Target, a DUF5655 domain-containing protein from Youngiibacter: MDMLSADSLHRFFRADEGRVSLFCCIREAIGAFGDSNEQMGKSQISFGTRRKFAWVWMPVHTGKGRPEGCLVLTLSLRRKADSLRIAEAVEPYPGRWTTHIIISDARDIDDEVRGLIEEAYLLSK

Starting antibody Fv, heavy and light variable domains: VH: EVKLLESGGGLVQPGGSQKLSCAASGFTSNSIIESWVRQAPGKGLEWIGEIIDDTSLKNYTPSLKDKFIISRDNAKNTLYLQMSKVRSEDTALYYCARYQSGKSEYWGQGTTLTVSS VL: DIVMTQAAFSNPVTLGTSASISCRSSKSLVDRYEIKRLYWYLQKPGQSPQLLIYQVSKRASGVPDRFSSSGSGTDFTLRISRVEAEDVGVYYCAQYIEKHFTFGGGTKLEIK

The predicted pose of the binder on its target:
Amino acid sequence: MDMLSADSLHRFFRADEGRVSLFCCIREAIGAFGDSNEQMGKSQISFGTRRKFAWVWMPVHTGKGRPEGCLVLTLSLRRKADSLRIAEAVEPYPGRWTTHIIISDARDIDDEVRGLIEEAYLLSK
Amino acid sequence: EVKLLESGGGLVQPGGSQKLSCAASGFTSNSIIESWVRQAPGKGLEWIGEIIDDTSLKNYTPSLKDKFIISRDNAKNTLYLQMSKVRSEDTALYYCARYQSGKSEYWGQGTTLTVSS
Amino acid sequence: DIVMTQAAFSNPVTLGTSASISCRSSKSLVDRYEIKRLYWYLQKPGQSPQLLIYQVSKRASGVPDRFSSSGSGTDFTLRISRVEAEDVGVYYCAQYIEKHFTFGGGTKLEIK
Repeated sequence: MDMLSADSLHRFFRADEGRVSLFCCIREAIGAFGDSNEQMGKSQISFGTRRKFAWVWMPVHTGKGRPEGCLVLTLSLRRKADSLRIAEAVEPYPGRWTTHIIISDARDIDDEVRGLIEEAYLLSK
Repeated sequence: EVKLLESGGGLVQPGGSQKLSCAASGFTSNSIIESWVRQAPGKGLEWIGEIIDDTSLKNYTPSLKDKFIISRDNAKNTLYLQMSKVRSEDTALYYCARYQSGKSEYWGQGTTLTVSS
Repeated sequence: DIVMTQAAFSNPVTLGTSASISCRSSKSLVDRYEIKRLYWYLQKPGQSPQLLIYQVSKRASGVPDRFSSSGSGTDFTLRISRVEAEDVGVYYCAQYIEKHFTFGGGTKLEIK
């Protein structure tokens, strides 16, 4: 398991300790389902096994539903999930759903979100 | 099989300092949030504050933030509450609690701090 | 500052009947994209608190379905159908807003 360093996370999140903390909570939730590889891109951190299944990024605009300091958790699913936790879902190709969840506090990573993470993880293998 | 054990309570004089400990054992994953909650004799629950994961990000009840310091020793899997300038109203049973996942939350049995005159 | 208000005592109930416990918050938060962070805890005599309900209406692990909770705005209700002797204790509502937890004063459930 290749984890990004604390220094690189601080640089990526521009020293926002709250966002680093939220990212670490997301990482822990993903890690509960098994090994995956972290990869830092220009604007997102991805998690993958045979295929990438989760991405964490900072929204460009803040406001209602996207409070200051929040993160977006994006999951690759093969269905349109039916959950109030989903901020946006897009189907860029048939049977492939890009599913966005807003995480603004560690408590937002509840059993419903963990279930969606598990689904994405299992699909990636 | 999982267990949280508070310690470090006892009798303290007003104006003194005290450090409480909460040792975690039997957990197979790291906590997401660890917190301190107190209960004065015959009274209800009062949340003191929390520490979030390994980042040392801390949140406190606003009226208590200058008086209490929460910290963690990850090597010992132990949560701490440092208290300064204690007063008689700080007499209470002090619980630690640990949030692991969405609907799973664990509590210790508490340790009693008594502040005498 | 959020204040969570509960009556100190419920009406005493007969075993096997239903009980309701009310909680009122001083602040109403309505957000189309946020989870309402309202919780219910039970503290049985001589025991540590235990989580019953999170996110207004979701039961924690191991909590029987005779416990239910509802509410919106500032008013929330915990309902216990078919009250059993093991349900005796103090029930606390709590809300997590602005990065801190606030407990209500607690409501003691009494059996006739």

The site combined a helical face around S21, C24 and E28, loops around G65 and R85, and a largely acidic stretch from S104 to D111 that included R107. Antibody residues are marked heavy or light and numbered sequentially along each chain; unmarked residues are the target's. All structures and binding effects came from computation rather than experiment.

## Heavy 57 and light 35

Replacing L with Y at heavy position 57 and I with P at light 35 was favored by the calculation. The leucine had packed against S21, whereas the larger ring also covered E17 and G18. Light P35 kept the contact with R85 and added D108. Either could have helped, and this variant became the running best.

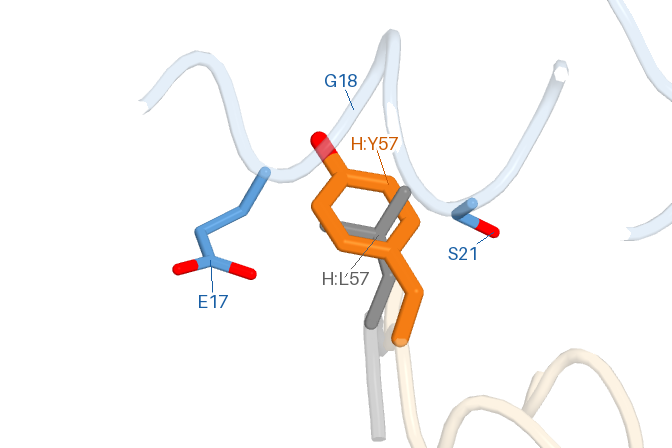
Heavy L to Y at 57 beside E17, G18 and S21, with the old side chain gray, the new orange and target residues blue. Dashes in these pictures mark polar contacts in a single prediction; a bond that most other predictions lack is treated as absent in the text.

## Light 33 and 34

Light Y to K at position 33, with E to D at 34, was disfavored. The lysine retained A87 but lost the ring's packing against G65 and I102, while the shorter acid gave up a hydrogen bond to S104.

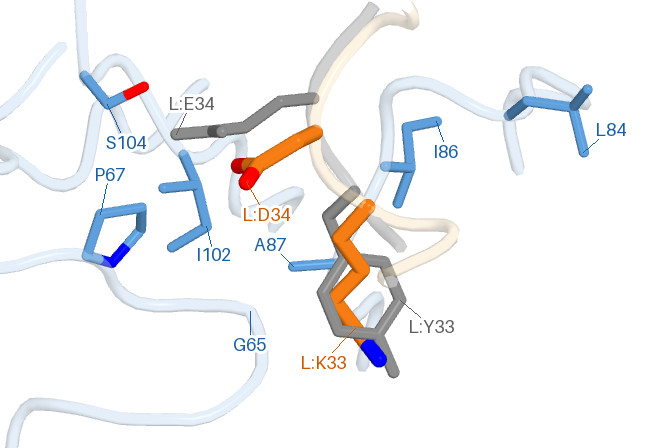
Light Y to K at 33 and E to D at 34, near G65, A87, I102 and S104.

## Heavy 57 and light 96

Changing Y to F at both heavy 57 and light 96 made binding far less likely, by the model, which found no reliable pose. Each ring lost only its hydroxyl. That of light Y96 had hydrogen-bonded to D105, making it the likelier cause, though neither replacement was tested alone.

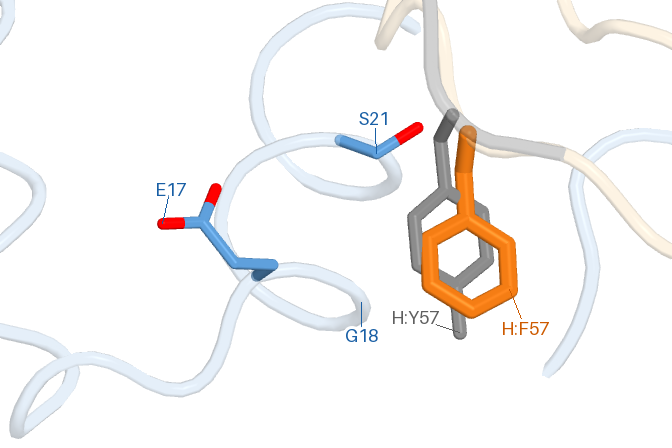
Heavy Y to F at 57, overlaid on the earlier pose beside E17, G18 and S21.

## Heavy 57 and light 31, 37 and 58

This variant combined heavy Y to G at 57 with light D to N at 31, R to P at 37 and K to G at 58. The calculation strongly disfavored it and could not place it confidently. It removed the ring lying against the helix and the basic side chains paired with D108 and E112, all plausible losses.

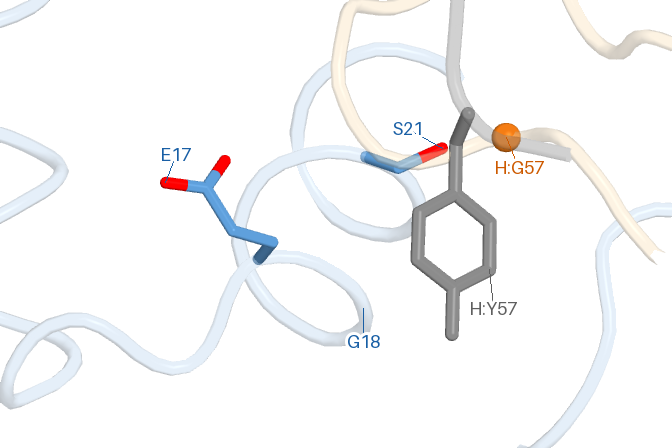
Heavy Y to G at 57, overlaid on the earlier pose beside E17, G18 and S21.

## Heavy 30 and light 31

With heavy N to S at 30 and light D to Q at 31, the model judged binding more likely. Heavy 30 only grazed E28 before and after, and light 31 lost its faint contact with G65 and P67. The contacts did not explain the gain, but both replacements were kept.

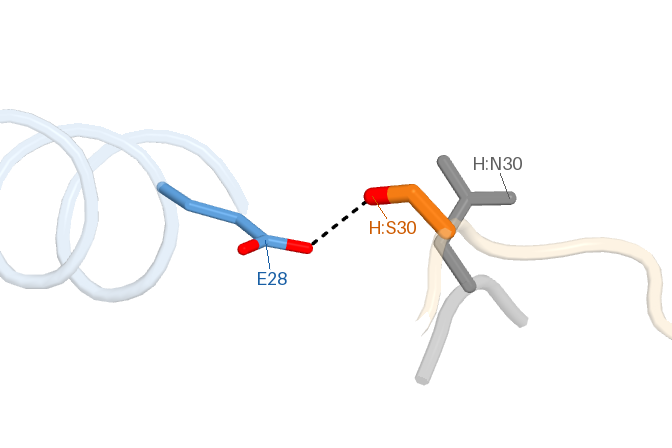
Heavy N to S at 30, near E28.

## Heavy 55 and light 34, 39 and 99

Heavy T to L at 55 came with light E to D at 34, Y to F at 39 and K to G at 99. The set was heavily disfavored, with no dependable pose. Heavy T55 had hydrogen-bonded to S21, and light K99 had engaged D105 and the S104 backbone. Neither leucine nor glycine could supply those side-chain bonds, which may account for the result.

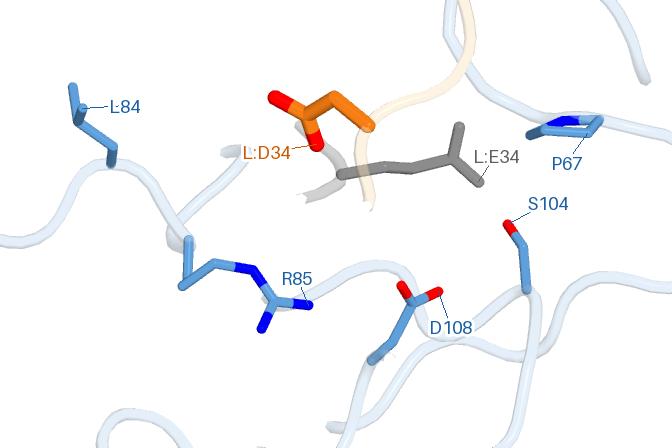
Light E to D at 34, near P67, S104 and D108.

## Light 34

On its own, E to L at light position 34 was strongly favored by the calculation. The glutamate had hydrogen-bonded to S104 but sat close to the like-charged D108. Leucine instead packed against P67, I102 and S104. Relief of repulsion and nonpolar packing apparently outweighed the lost hydrogen bonds to S104, from both this position and light R37. This became the running best.

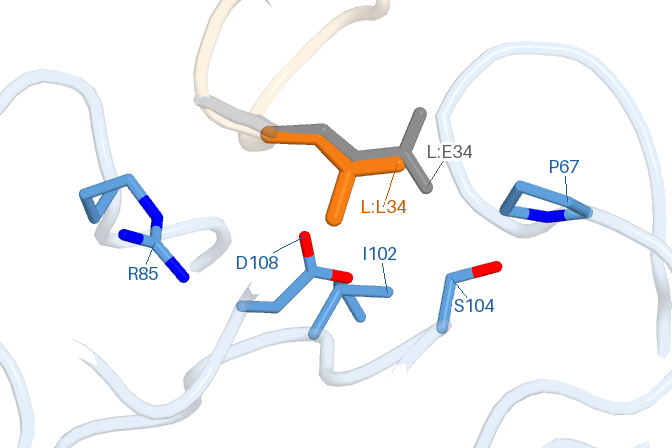
Light E to L at 34, among P67, I102, S104 and D108.

## Heavy 55 and light 34

Heavy T to F at 55, with light L to G at 34, was much less likely to bind, by the model. Neither new residue held a steady contact. The threonine's hold on S21 and C24 vanished along with the leucine's packing, and new hydrogen bonds from heavy D53 and light R37 evidently did not compensate.

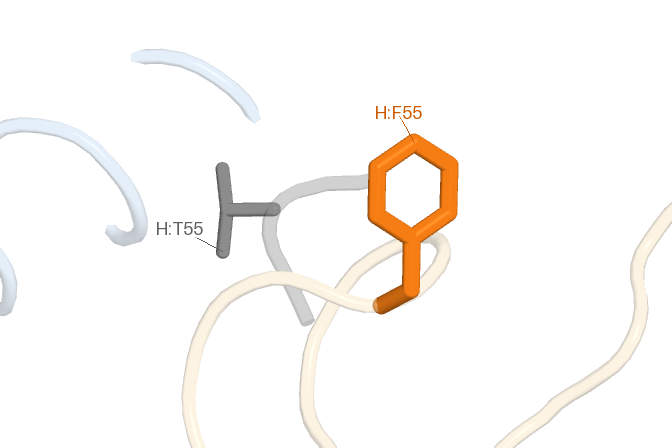
Heavy T to F at 55, with the old binder overlaid on the new pose and no target residue near enough to draw.

## Heavy 103 and light 56

Heavy K to E at 103, with light V to A at 56, left the prediction about level. Heavy 103 exchanged a salt bridge with D111 for one with R114, while light 56 had no steady contact in either form. The running best stood.

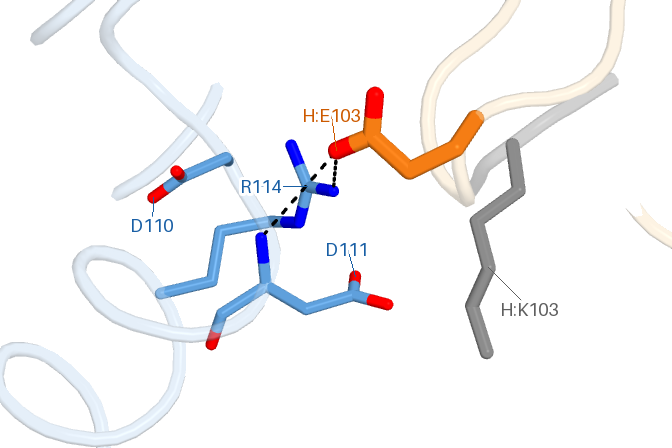
Heavy K to E at 103, beside D110, D111 and R114.

## Heavy 103

Alone, heavy K to E at 103 was likewise neither favored nor disfavored, and was not kept. The glutamate paired with R114, packed against D110 and hydrogen-bonded to the D111 backbone, but lay near that residue's negative charge. With partners of both signs nearby, the position seemed to accept either charge.

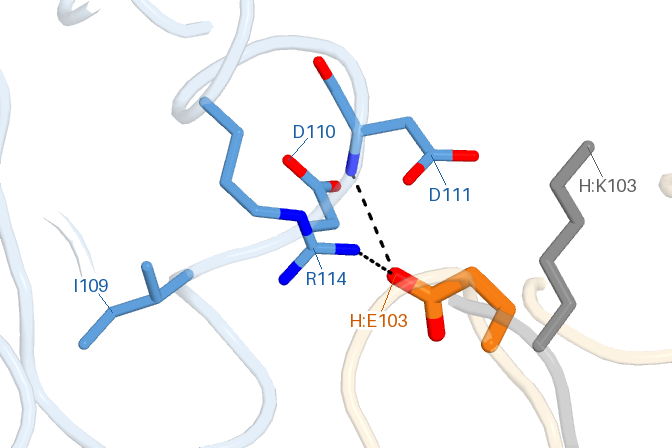
Heavy K to E at 103, near I109, D110, D111 and R114.

## Light 34 and 99

Light L to H at 34 and K to H at 99 made binding about as likely as before, by the model. Light H34 lost P67 but still packed against I102 and hydrogen-bonded to S104. Light H99 bonded to D105 instead of the S104 backbone. These exchanges may have balanced, and the running best remained.

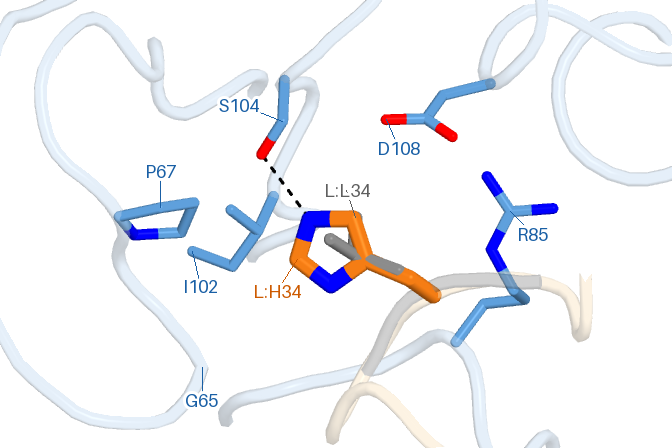
Light L to H at 34, near P67, I102 and S104.

## Heavy 32, 54 and 102 and light 97

Heavy I to A at 32, D to L at 54 and G to P at 102 accompanied light I to V at 97. The calculation favored the combination, which was carried forward. Heavy D54 had sat near the like-charged E28, whereas leucine packed against C24 and E28. Heavy P102 added contact with D110, and heavy S31 and I52 settled against E28 and C25. Heavy A32 and light V97 made no steady contact. Trading repulsion for packing may have helped again, but no replacement was isolated.

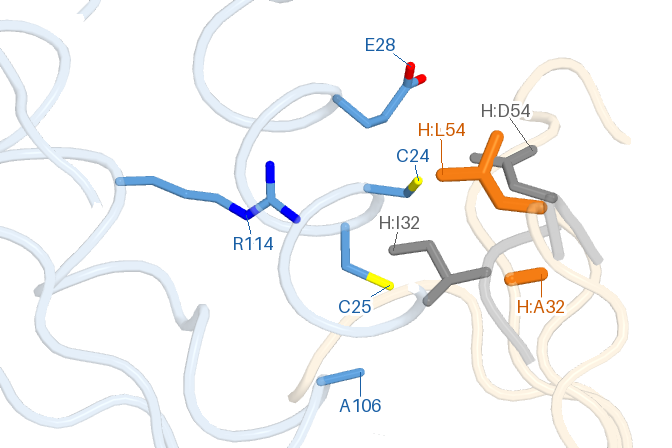
Heavy D to L at 54 and I to A at 32, near C24, C25, E28, A106 and R114.

## Heavy 30 and light 33, 34 and 99

Heavy S to K at 30 joined light Y to L at 33, L to R at 34 and K to T at 99. By the model, this variant was less likely to bind. Light R34 formed salt bridges with D105 and D108, but light 33 and 34 both lost I102, and light K99 and Y96 no longer supplied their bonds to D105. Added charge pairs apparently could not offset those losses.

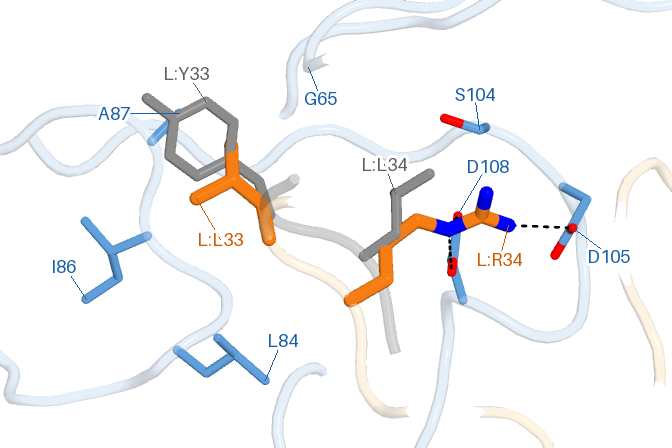
Light Y to L at 33 and L to R at 34, near A87, S104, D105 and D108.

## Heavy 33 and 54 and light 34 and 37

Heavy I to V at 33 and L to A at 54, with light L to I at 34 and R to P at 37, were disfavored. The smaller heavy side chains only brushed R107 and E28. Light I34 still packed against I102, but light P37 forfeited the salt bridge to D108. Thinner packing and that lost pairing probably contributed.

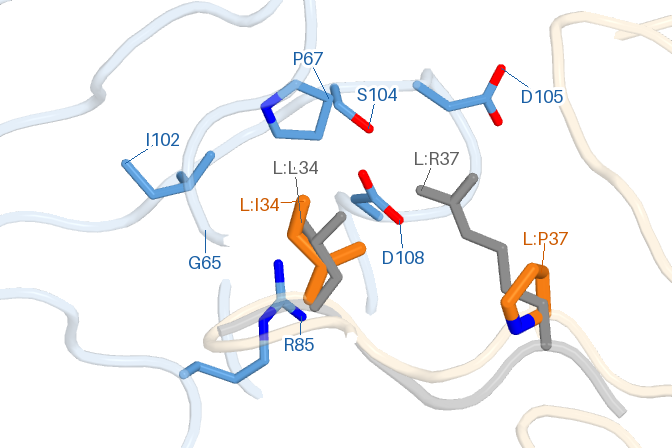
Light L to I at 34 and R to P at 37, near P67, I102, S104 and D108.

## What the target favored

The overall best was the variant that introduced heavy L54 and P102. It had a confidently modelled interface and was predicted far more likely to bind than the start.

Its sequence: VH: EVKLLESGGGLVQPGGSQKLSCAASGFTSSSAIESWVRQAPGKGLEWIGEIIDLTSYKNYTPSLKDKFIISRDNAKNTLYLQMSKVRSEDTALYYCARYQSPKSEYWGQGTTLTVSS VL: DIVMTQAAFSNPVTLGTSASISCRSSKSLVQRYLPKRLYWYLQKPGQSPQLLIYQVSKRASGVPDRFSSSGSGTDFTLRISRVEAEDVGVYYCAQYVEKHFTFGGGTKLEIK

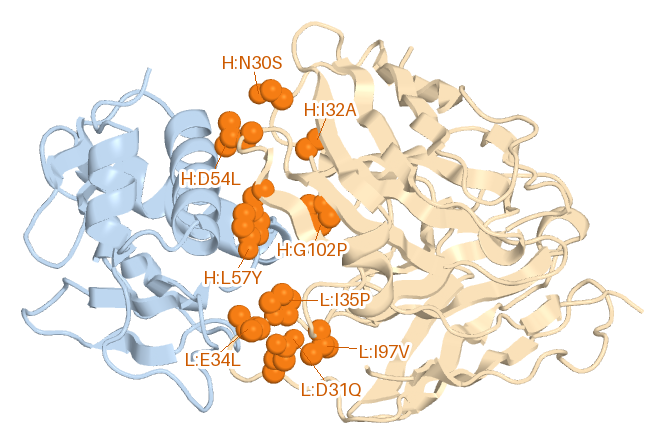
The final complex, target pale blue and binder pale orange, with side chains changed from the start as orange spheres.

The predictions favored uncharged packing beside the target's acids, most clearly leucine at light 34, against I102 and near D108, and possibly leucine at heavy 54, beside E28. They also favored designs with tyrosines at heavy 57 and light 33, covering the helix and the patch around A87.

Polar anchors carried the rest: heavy T55 at S21, heavy E50 at R107, light Y96 at D105 and R107, light K99 at D105, and light R37 at D108. Heavy 103 tolerated either charge. The calculations argued against an acid at light 34 and, on evidence from combined replacements only, against shrinking the packing side chains or removing the hydroxyls of heavy T55 and light Y96 or the charge of light R37.